# Designing an antibody Fv against an ArsR/SmtB family transcription factor

Target, an ArsR/SmtB family transcription factor from Bacillaceae: MYMQIERFNDGAEVLKVLAHPTRIALVNFMIEKGPVNVTTLYEAFGMPQSTISQHLSRLKSVKIVSGTRRGLEIYYEVKDKRVENILNAVVSA

Starting VH and VL, each numbered sequentially: VH: EVQLQQSGPELVKPGASVKISCKASGYTFTKYALHWVKQSHGKSLEWVGYTAPKVGFIGYNQKFKSKATLTLDNSSRTAYMELRSLTSEDSAVYYCVRTNRRKGTVYLAYWGQGTTLTVSS VL: DIKMTQSPSSMYASLGERVTITCKASQGINNELSWFQQKPGKSPKTLIYRASYLDDGVPSRFSGSGSGQDYSLTISSLEYEDMGIYYCLQNYDDPLTFGAGTKLELK

Backbone model:
């Protein structure tokens, strides 16, 4: 009897995307601060808006974050409830 | 006027550690990231890493992650880079650099005067 | 890592000449490219950010252009004080990486 490995595909993709220190830091910031726009993130992290948008796109592609339009801006927040638990397990001290 | 005053030249023996300082003035210290750049004689520049003081994030070039430790002291408006287990490969001029924010980007804008590190036996 | 290939490695030019230095990234960097000038014994000085914007105090004879992977710095009319080494830097993705430099010498 073979174990169906494909049942782990979703979790593996989430872990692959989180395997980047900048993306972990962004997710942690959004968990703490709630919904934020790209401008807040680029100013806080000292990175170009295009670089922040690239990381947000990666996070959005596996549904870790979602964007909501509020007027002329998009606010991002963490949507995957598992991610806070993952971060608590791997970000110790 | 934005100024970054770095500590003076260092002559050290292999295996030692050194802590280079960068004292900032002329701006609100926590508003801008500080980067560190290594320049070897006759070689291109290498990015060591940066600190984003508002969120407390530190980003390292993977090549330097085991070599360098970046810290800040907000009360003295001073950034530090500690280099450990020094070898002759670490002999270089090291710059601290403040960023600017414009046109949706962040770029290296204000360079310190550089700190020359010489590692010799 | 994004590799920045800068050319030429060195060049001679005459006063008043138009000078162009190029920088090619190993992938698209969405115009997140800076140019620096370094004179002997001095710190680098930022000339251009985001491919085409002059930093404060930079003479208008300097200009930057390009997109995607291909970028250039142009000096429209070379002056004596423009001699030195020019570097490009991508700041699109970490680690930030520099070109090897172009040494510009007076003919």

All structures here are predictions, and each binding outcome is computed from the modelled interface rather than measured.

## Design 1

Q: Is VH V106→L likely to improve, impair or maintain binding?

A: It is predicted to impair binding severely, so the starting design remains the current lead. In CDR-H3, VH V106 rests against target Y42, G46 and M47, where a helix gives way to a loop. Leucine yields no reliable model of the complex, perhaps because a longer hydrocarbon side chain fits this turn poorly.

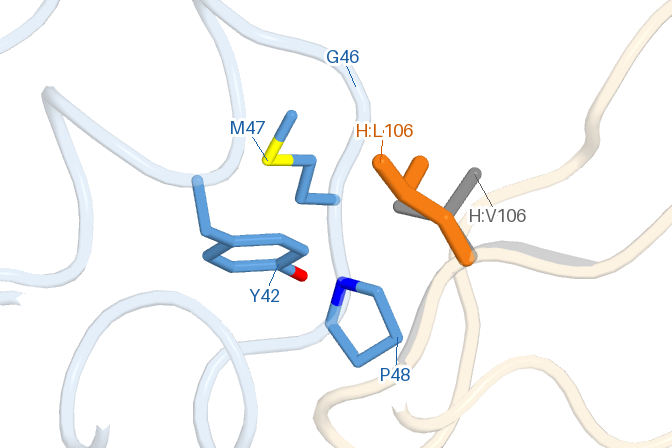
VH V106→L overlaid on the earlier pose, with the old side chain gray, the new one orange, and target Y42, G46, M47 and P48 blue. These views use one predicted model apiece and draw its polar contacts as dashes; some don't hold up in repeat predictions, and the text doesn't count them.

## Design 2

Q: Does VH A52→V + VL E32→Q loosen the binder's hold?

A: Yes, the predicted hold is far weaker than the current lead's. VH A52 in CDR-H2 contacts target F45, while VL E32 in CDR-L1 lies against target P48 and hydrogen-bonds to S50. The variant cannot be placed with confidence. Either the added bulk or the lost charge could be responsible.

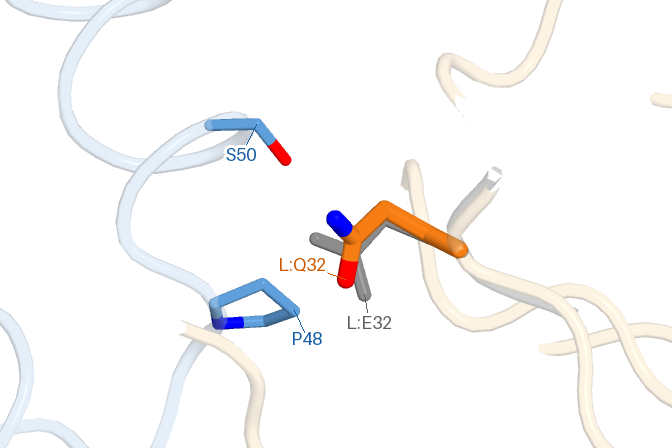
VL E32→Q overlaid on the earlier pose, beside target P48 and S50.

## Design 3

Q: Is VH K54→W + VH R101→F beneficial, detrimental or neutral?

A: Strongly detrimental, by prediction, and neither mutation is kept. VH K54 in CDR-H2 only grazes target A44, whereas VH R101 in CDR-H3 lies along target Y42 and E43. No dependable binding mode emerges with the aromatics. Removing a positive charge beside the target's glutamate may hurt, though that change is not tested alone.

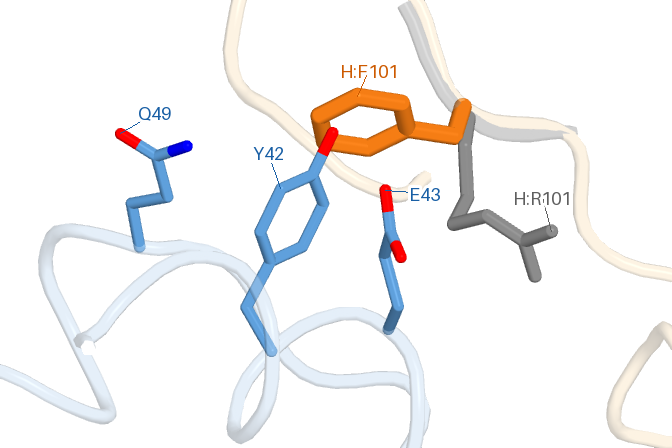
VH R101→F overlaid on the earlier pose, near target Y42, E43 and Q49.

## Design 4

Q: Should VH K54→R + VH F57→M improve, impair or maintain binding?

A: Binding is expected to fall far below the current lead's. VH K54 skims target A44, and VH F57 in CDR-H2 sits against target A25 and F45. The variant's placement is uncertain. Since arginine preserves the charge, the lost aromatic ring is a plausible but unproven cause.

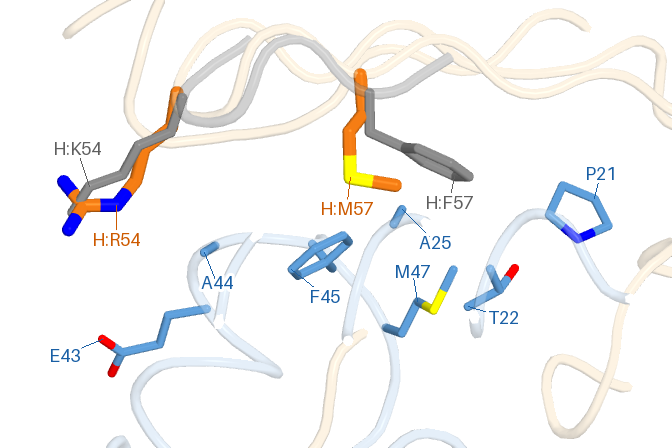
VH K54→R + VH F57→M overlaid on the earlier pose, with target residues including A25, A44 and F45.

## Design 5

Q: Does VH V106→I reduce the grip on the target?

A: Yes, the modelled grip drops sharply, and valine stays. Isoleucine retains valine's branching and adds just one carbon, yet the contacts with target Y42, G46 and M47 give way to an unreliable model. This turn appears to have little tolerance for extra hydrophobic bulk.

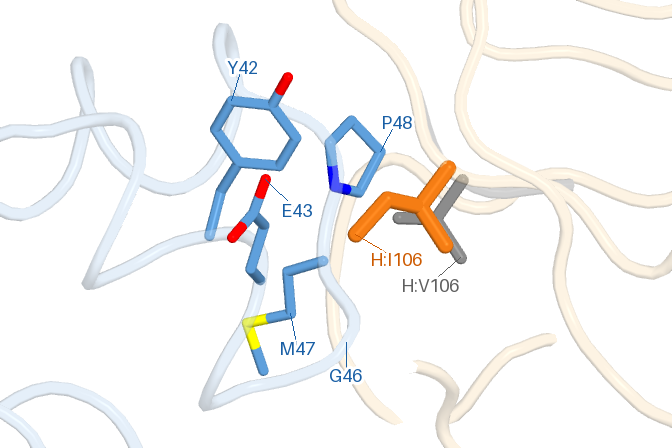
VH V106→I beside target Y42, E43, G46, M47 and P48.

## Design 6

Q: Which label fits VH T105→L + VH V106→H: beneficial, detrimental or neutral?

A: Detrimental, with a large predicted loss against the current lead. VH T105 in CDR-H3 brushes target Y42 and P48, next to where VH V106 meets the turn. The new residues cannot be located reliably. Both are larger, so crowding is possible, but their effects cannot be separated.

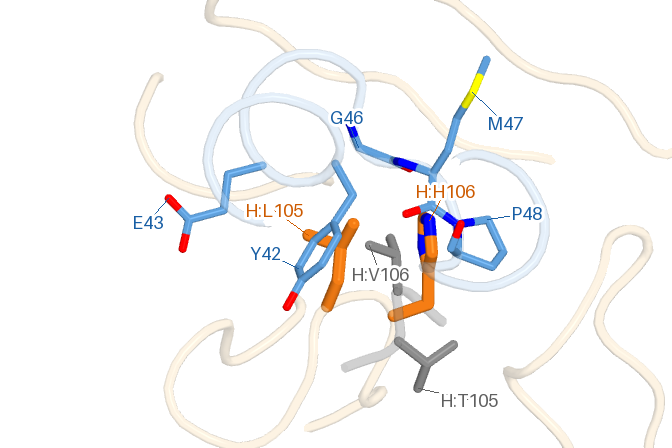
VH T105→L + VH V106→H near target Y42, G46, M47 and P48.

## Design 7

Q: Would VH T105→S improve, impair or maintain binding?

A: It is predicted to impair binding, so threonine is retained. Serine keeps the hydroxyl but lacks a methyl group, and the complex becomes uncertain. Threonine's faint contacts with target Y42 and P48 do not explain the loss; its branching might help shape CDR-H3.

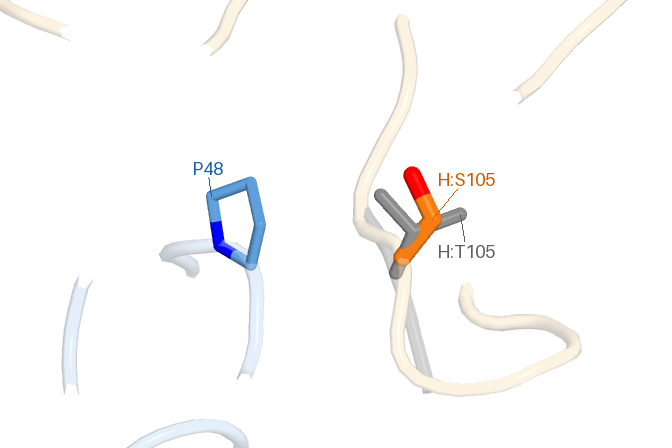
VH T105→S beside target P48.

## Design 8

Q: Does VL D93→A weaken the hold on the target?

A: Yes, the computed hold is much weaker, and the mutation is dropped. VL D93 in CDR-L3 has only marginal contact with target Q54, yet removing its carboxylate leaves no trustworthy pose. That contact alone does not account for so large an effect.

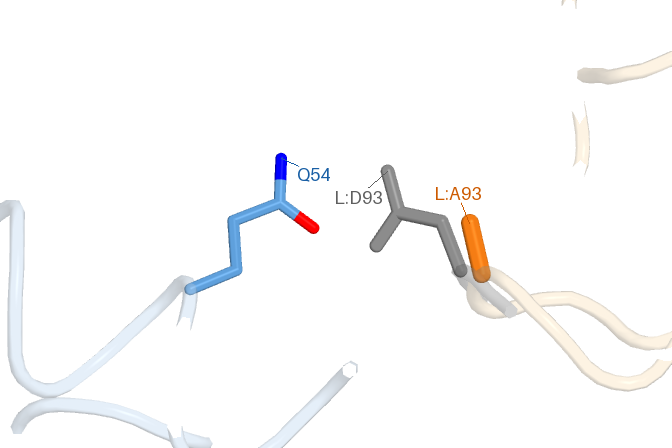
VL D93→A beside target Q54.

## Design 9

Q: Does VH T105→S + VH V106→F count as beneficial, detrimental or neutral?

A: Highly detrimental in the prediction, leaving the current lead unchanged. The original pair touches target Y42 and the G46 to P48 loop, while the variant has no well-defined placement. It fares worse than serine alone, suggesting that a bulky ring at VH 106 adds its own penalty.

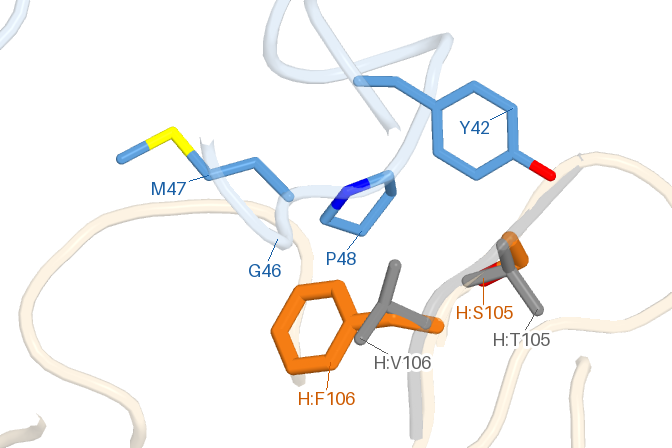
VH T105→S + VH V106→F overlaid on the earlier pose, by target Y42, G46, M47 and P48.

## Design 10

Q: Is VL Y92→F likely to improve, impair or maintain binding?

A: It is predicted to improve binding, and this design becomes the current lead. VL Y92 in CDR-L3 nestles against target S50 and Q54 and makes a backbone hydrogen bond to target T51. Phenylalanine preserves all of this, giving up only tyrosine's hydrogen bond to target Q54. The ring seems to be the useful part, and the hydroxyl's bond may not repay the cost of shedding water.

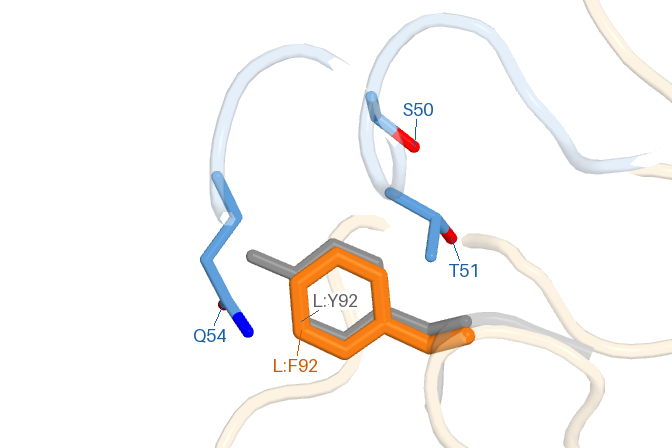
VL Y92→F with target S50, T51 and Q54.

## Design 11

Q: Does VH T105→L + VL N91→W loosen the binder's grip?

A: Yes, the predicted grip is far weaker, and both mutations are discarded. In CDR-L3, VL N91 only skirts target P48 and T51, whereas tryptophan presses against M47 and P48. Leucine at VH 105 still grazes target Y42 but no longer P48.

Elsewhere, VH R101 gains a hydrogen bond to the target E43 backbone but stops packing against Y42. VH G104 trades its backbone bond with target Q49 for one to Y42, and VH Y50 loses its bond to the target F45 backbone. The larger residues appear to shift the interface, costing more than the new contacts return.

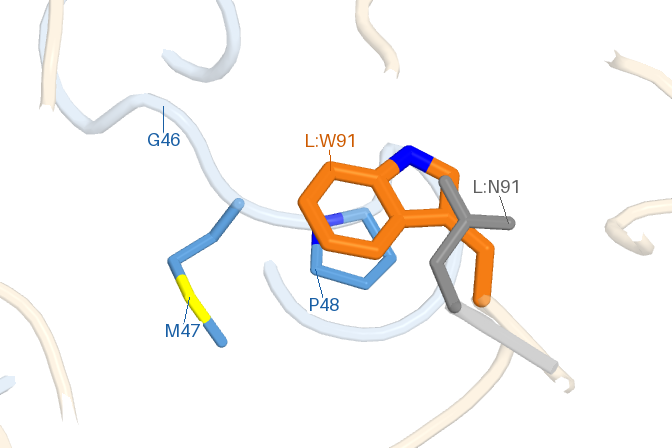
VL N91→W near target G46, M47 and P48, with the earlier binder overlaid on the new pose.

## Design 12

Q: Is VH V106→F + VL F92→Y beneficial, detrimental or neutral?

A: Detrimental, with computed binding far below the current lead's. VH V106 fits against the target's turn and VL F92 against target S50 and Q54, but their replacements give no credible complex. The pair undoes the earlier gain, and phenylalanine at VH 106 probably crowds the turn again.

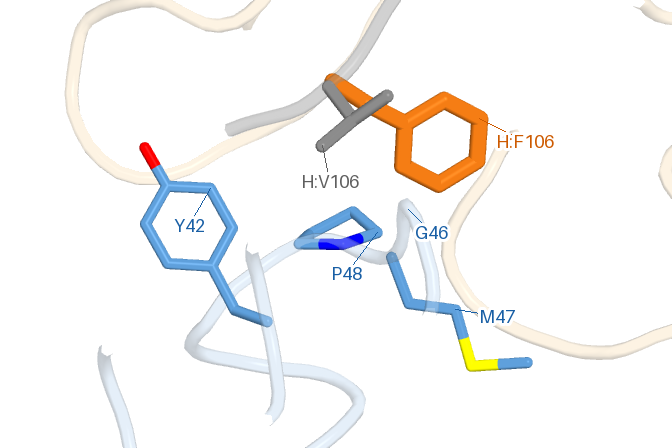
VH V106→F overlaid on the earlier pose, beside target Y42, G46, M47 and P48.

## Design 13

Q: Would VH V55→M + VH F57→I improve, impair or maintain binding?

A: A severe impairment is predicted, so neither is carried forward. In CDR-H2, VH V55 contacts target F29, A44 and F45, while VH F57 covers target P21, A25 and F45. The variant's position is unresolved. Both replacements are hydrophobic, which suggests that this nonpolar patch also demands a particular shape.

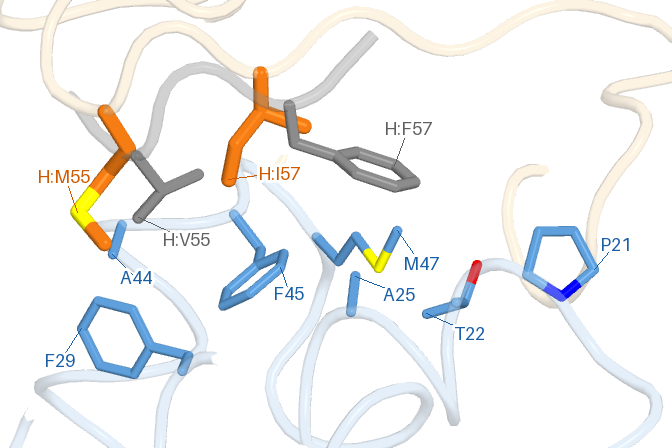
VH V55→M + VH F57→I overlaid on the earlier pose, near target P21, A25, F29, A44 and F45.

## Design 14

Q: Does VH A52→L reduce how well the binder holds on?

A: Yes, the modelled hold is reduced, and alanine stays. Leucine still touches target F45, but VH V55 and VH F57 lose their packing against that residue, and VH Y50 loses its hydrogen bond to its backbone. The longer side chain seems to act as a wedge that keeps its neighbours away.

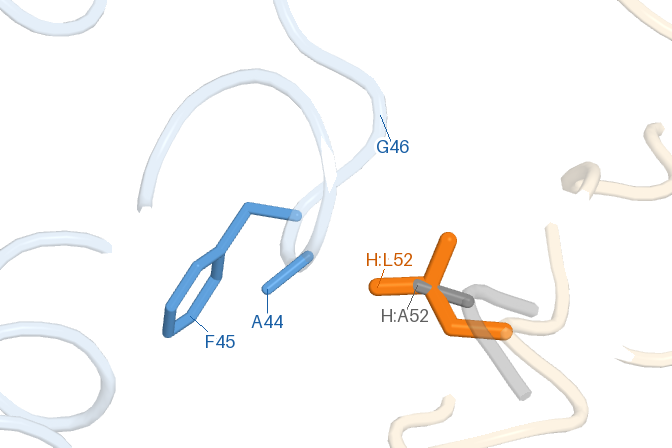
VH A52→L beside target A44, F45 and G46.

## Design 15

Q: Which label suits VH F57→Q: beneficial, detrimental or neutral?

A: Detrimental, by a wide predicted margin, so the current lead stands. Phenylalanine spans target P21, A25 and F45, whereas glutamine produces no convincing pose. A flexible, polar amide is probably a poor substitute for a broad ring on this hydrophobic surface.

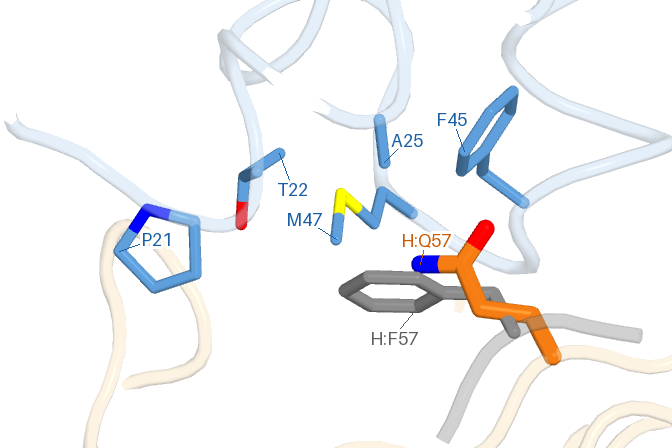
VH F57→Q overlaid on the earlier pose, with target P21, T22, A25, F45 and M47.

## Design 16

Q: Should VH V106→N improve, impair or maintain binding?

A: It is expected to improve binding, and it joins VL F92 in the current lead. Valine simply rests against target Y42, G46 and M47. Asparagine keeps the packing with G46 and M47 and hydrogen-bonds to the target backbone at Y42 and M47. VH R101 also gains a bond to the target E43 backbone, and VH T105 settles against target P48.

Helix ends often expose backbone groups that lack partners. A compact amide can satisfy them, which may explain why asparagine succeeds where leucine, isoleucine and the ring-bearing variants do not.

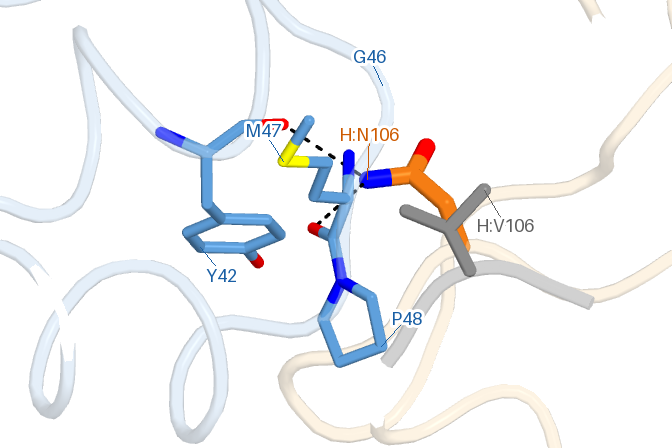
VH V106→N with target Y42, G46, M47 and P48.

## Design 17

Q: Does VH Y50→M + VL N30→Q weaken the binder's hold?

A: No, the predicted hold becomes firmer, and both mutations enter the current lead. In CDR-H2, methionine retains tyrosine's packing against target M47 but gives up the hydrogen bond to the target F45 backbone. VH F57 now reaches target M47 too. In CDR-L1, the longer glutamine turns a glancing contact with target S50 into close packing. Better fit may outweigh the lost bond, though neither mutation can be credited alone.

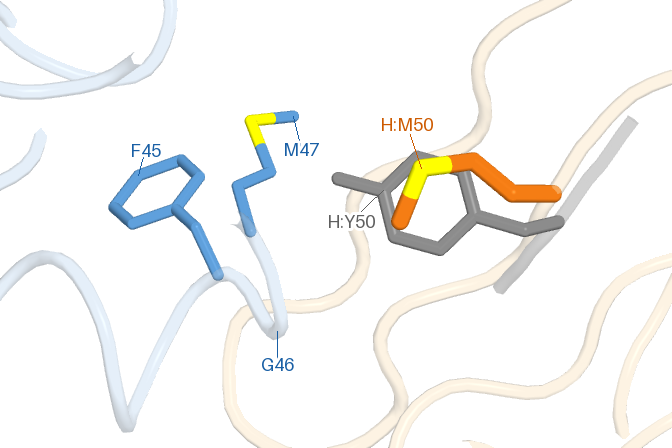
VH Y50→M beside target F45, G46 and M47.

## What this target wants from a binder

The best design carries VH Y50→M + VH V106→N + VL N30→Q + VL Y92→F and is predicted to bind far better than the start, with a confidently modelled interface.

Final sequences: VH: EVQLQQSGPELVKPGASVKISCKASGYTFTKYALHWVKQSHGKSLEWVGMTAPKVGFIGYNQKFKSKATLTLDNSSRTAYMELRSLTSEDSAVYYCVRTNRRKGTNYLAYWGQGTTLTVSS VL: DIKMTQSPSSMYASLGERVTITCKASQGIQNELSWFQQKPGKSPKTLIYRASYLDDGVPSRFSGSGSGQDYSLTISSLEYEDMGIYYCLQNFDDPLTFGAGTKLELK

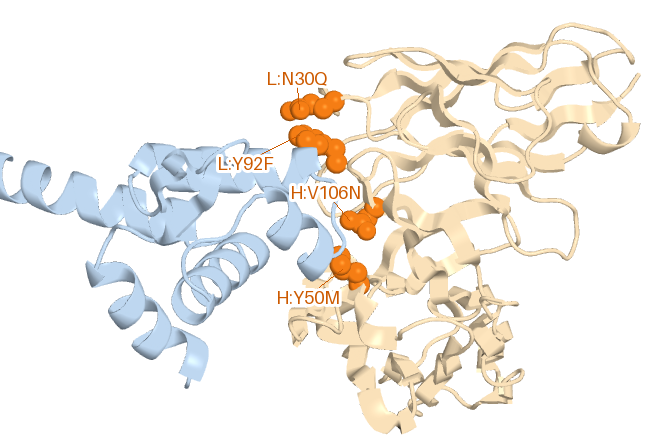
The whole final complex, with the target pale blue, the binder pale orange and the mutated side chains as orange spheres.

On the hydrophobic patch around target A25, F29, F45 and M47, the predictions favor a closely fitted CDR-H2: small VH A52, compact VH V55 and aromatic VH F57. Flexible, nonpolar VH M50 is favored together with VL Q30, which meets target S50.

Along target Y42 to Q49, they favor hydrogen bonds to the backbone, supplied by the amide of VH N106, by VH R101 and by the main chain of VH G104, with VH T105 against target P48. Around target S50 to Q54, they favor a hydrogen-bonding glutamate at VL 32 and a ring without a hydroxyl at VL 92.

They argue against larger hydrophobic residues at VH 52 or VH 106, removing the ring at VH 57, and trimming VH T105 or VL D93 merely because their contacts look slight.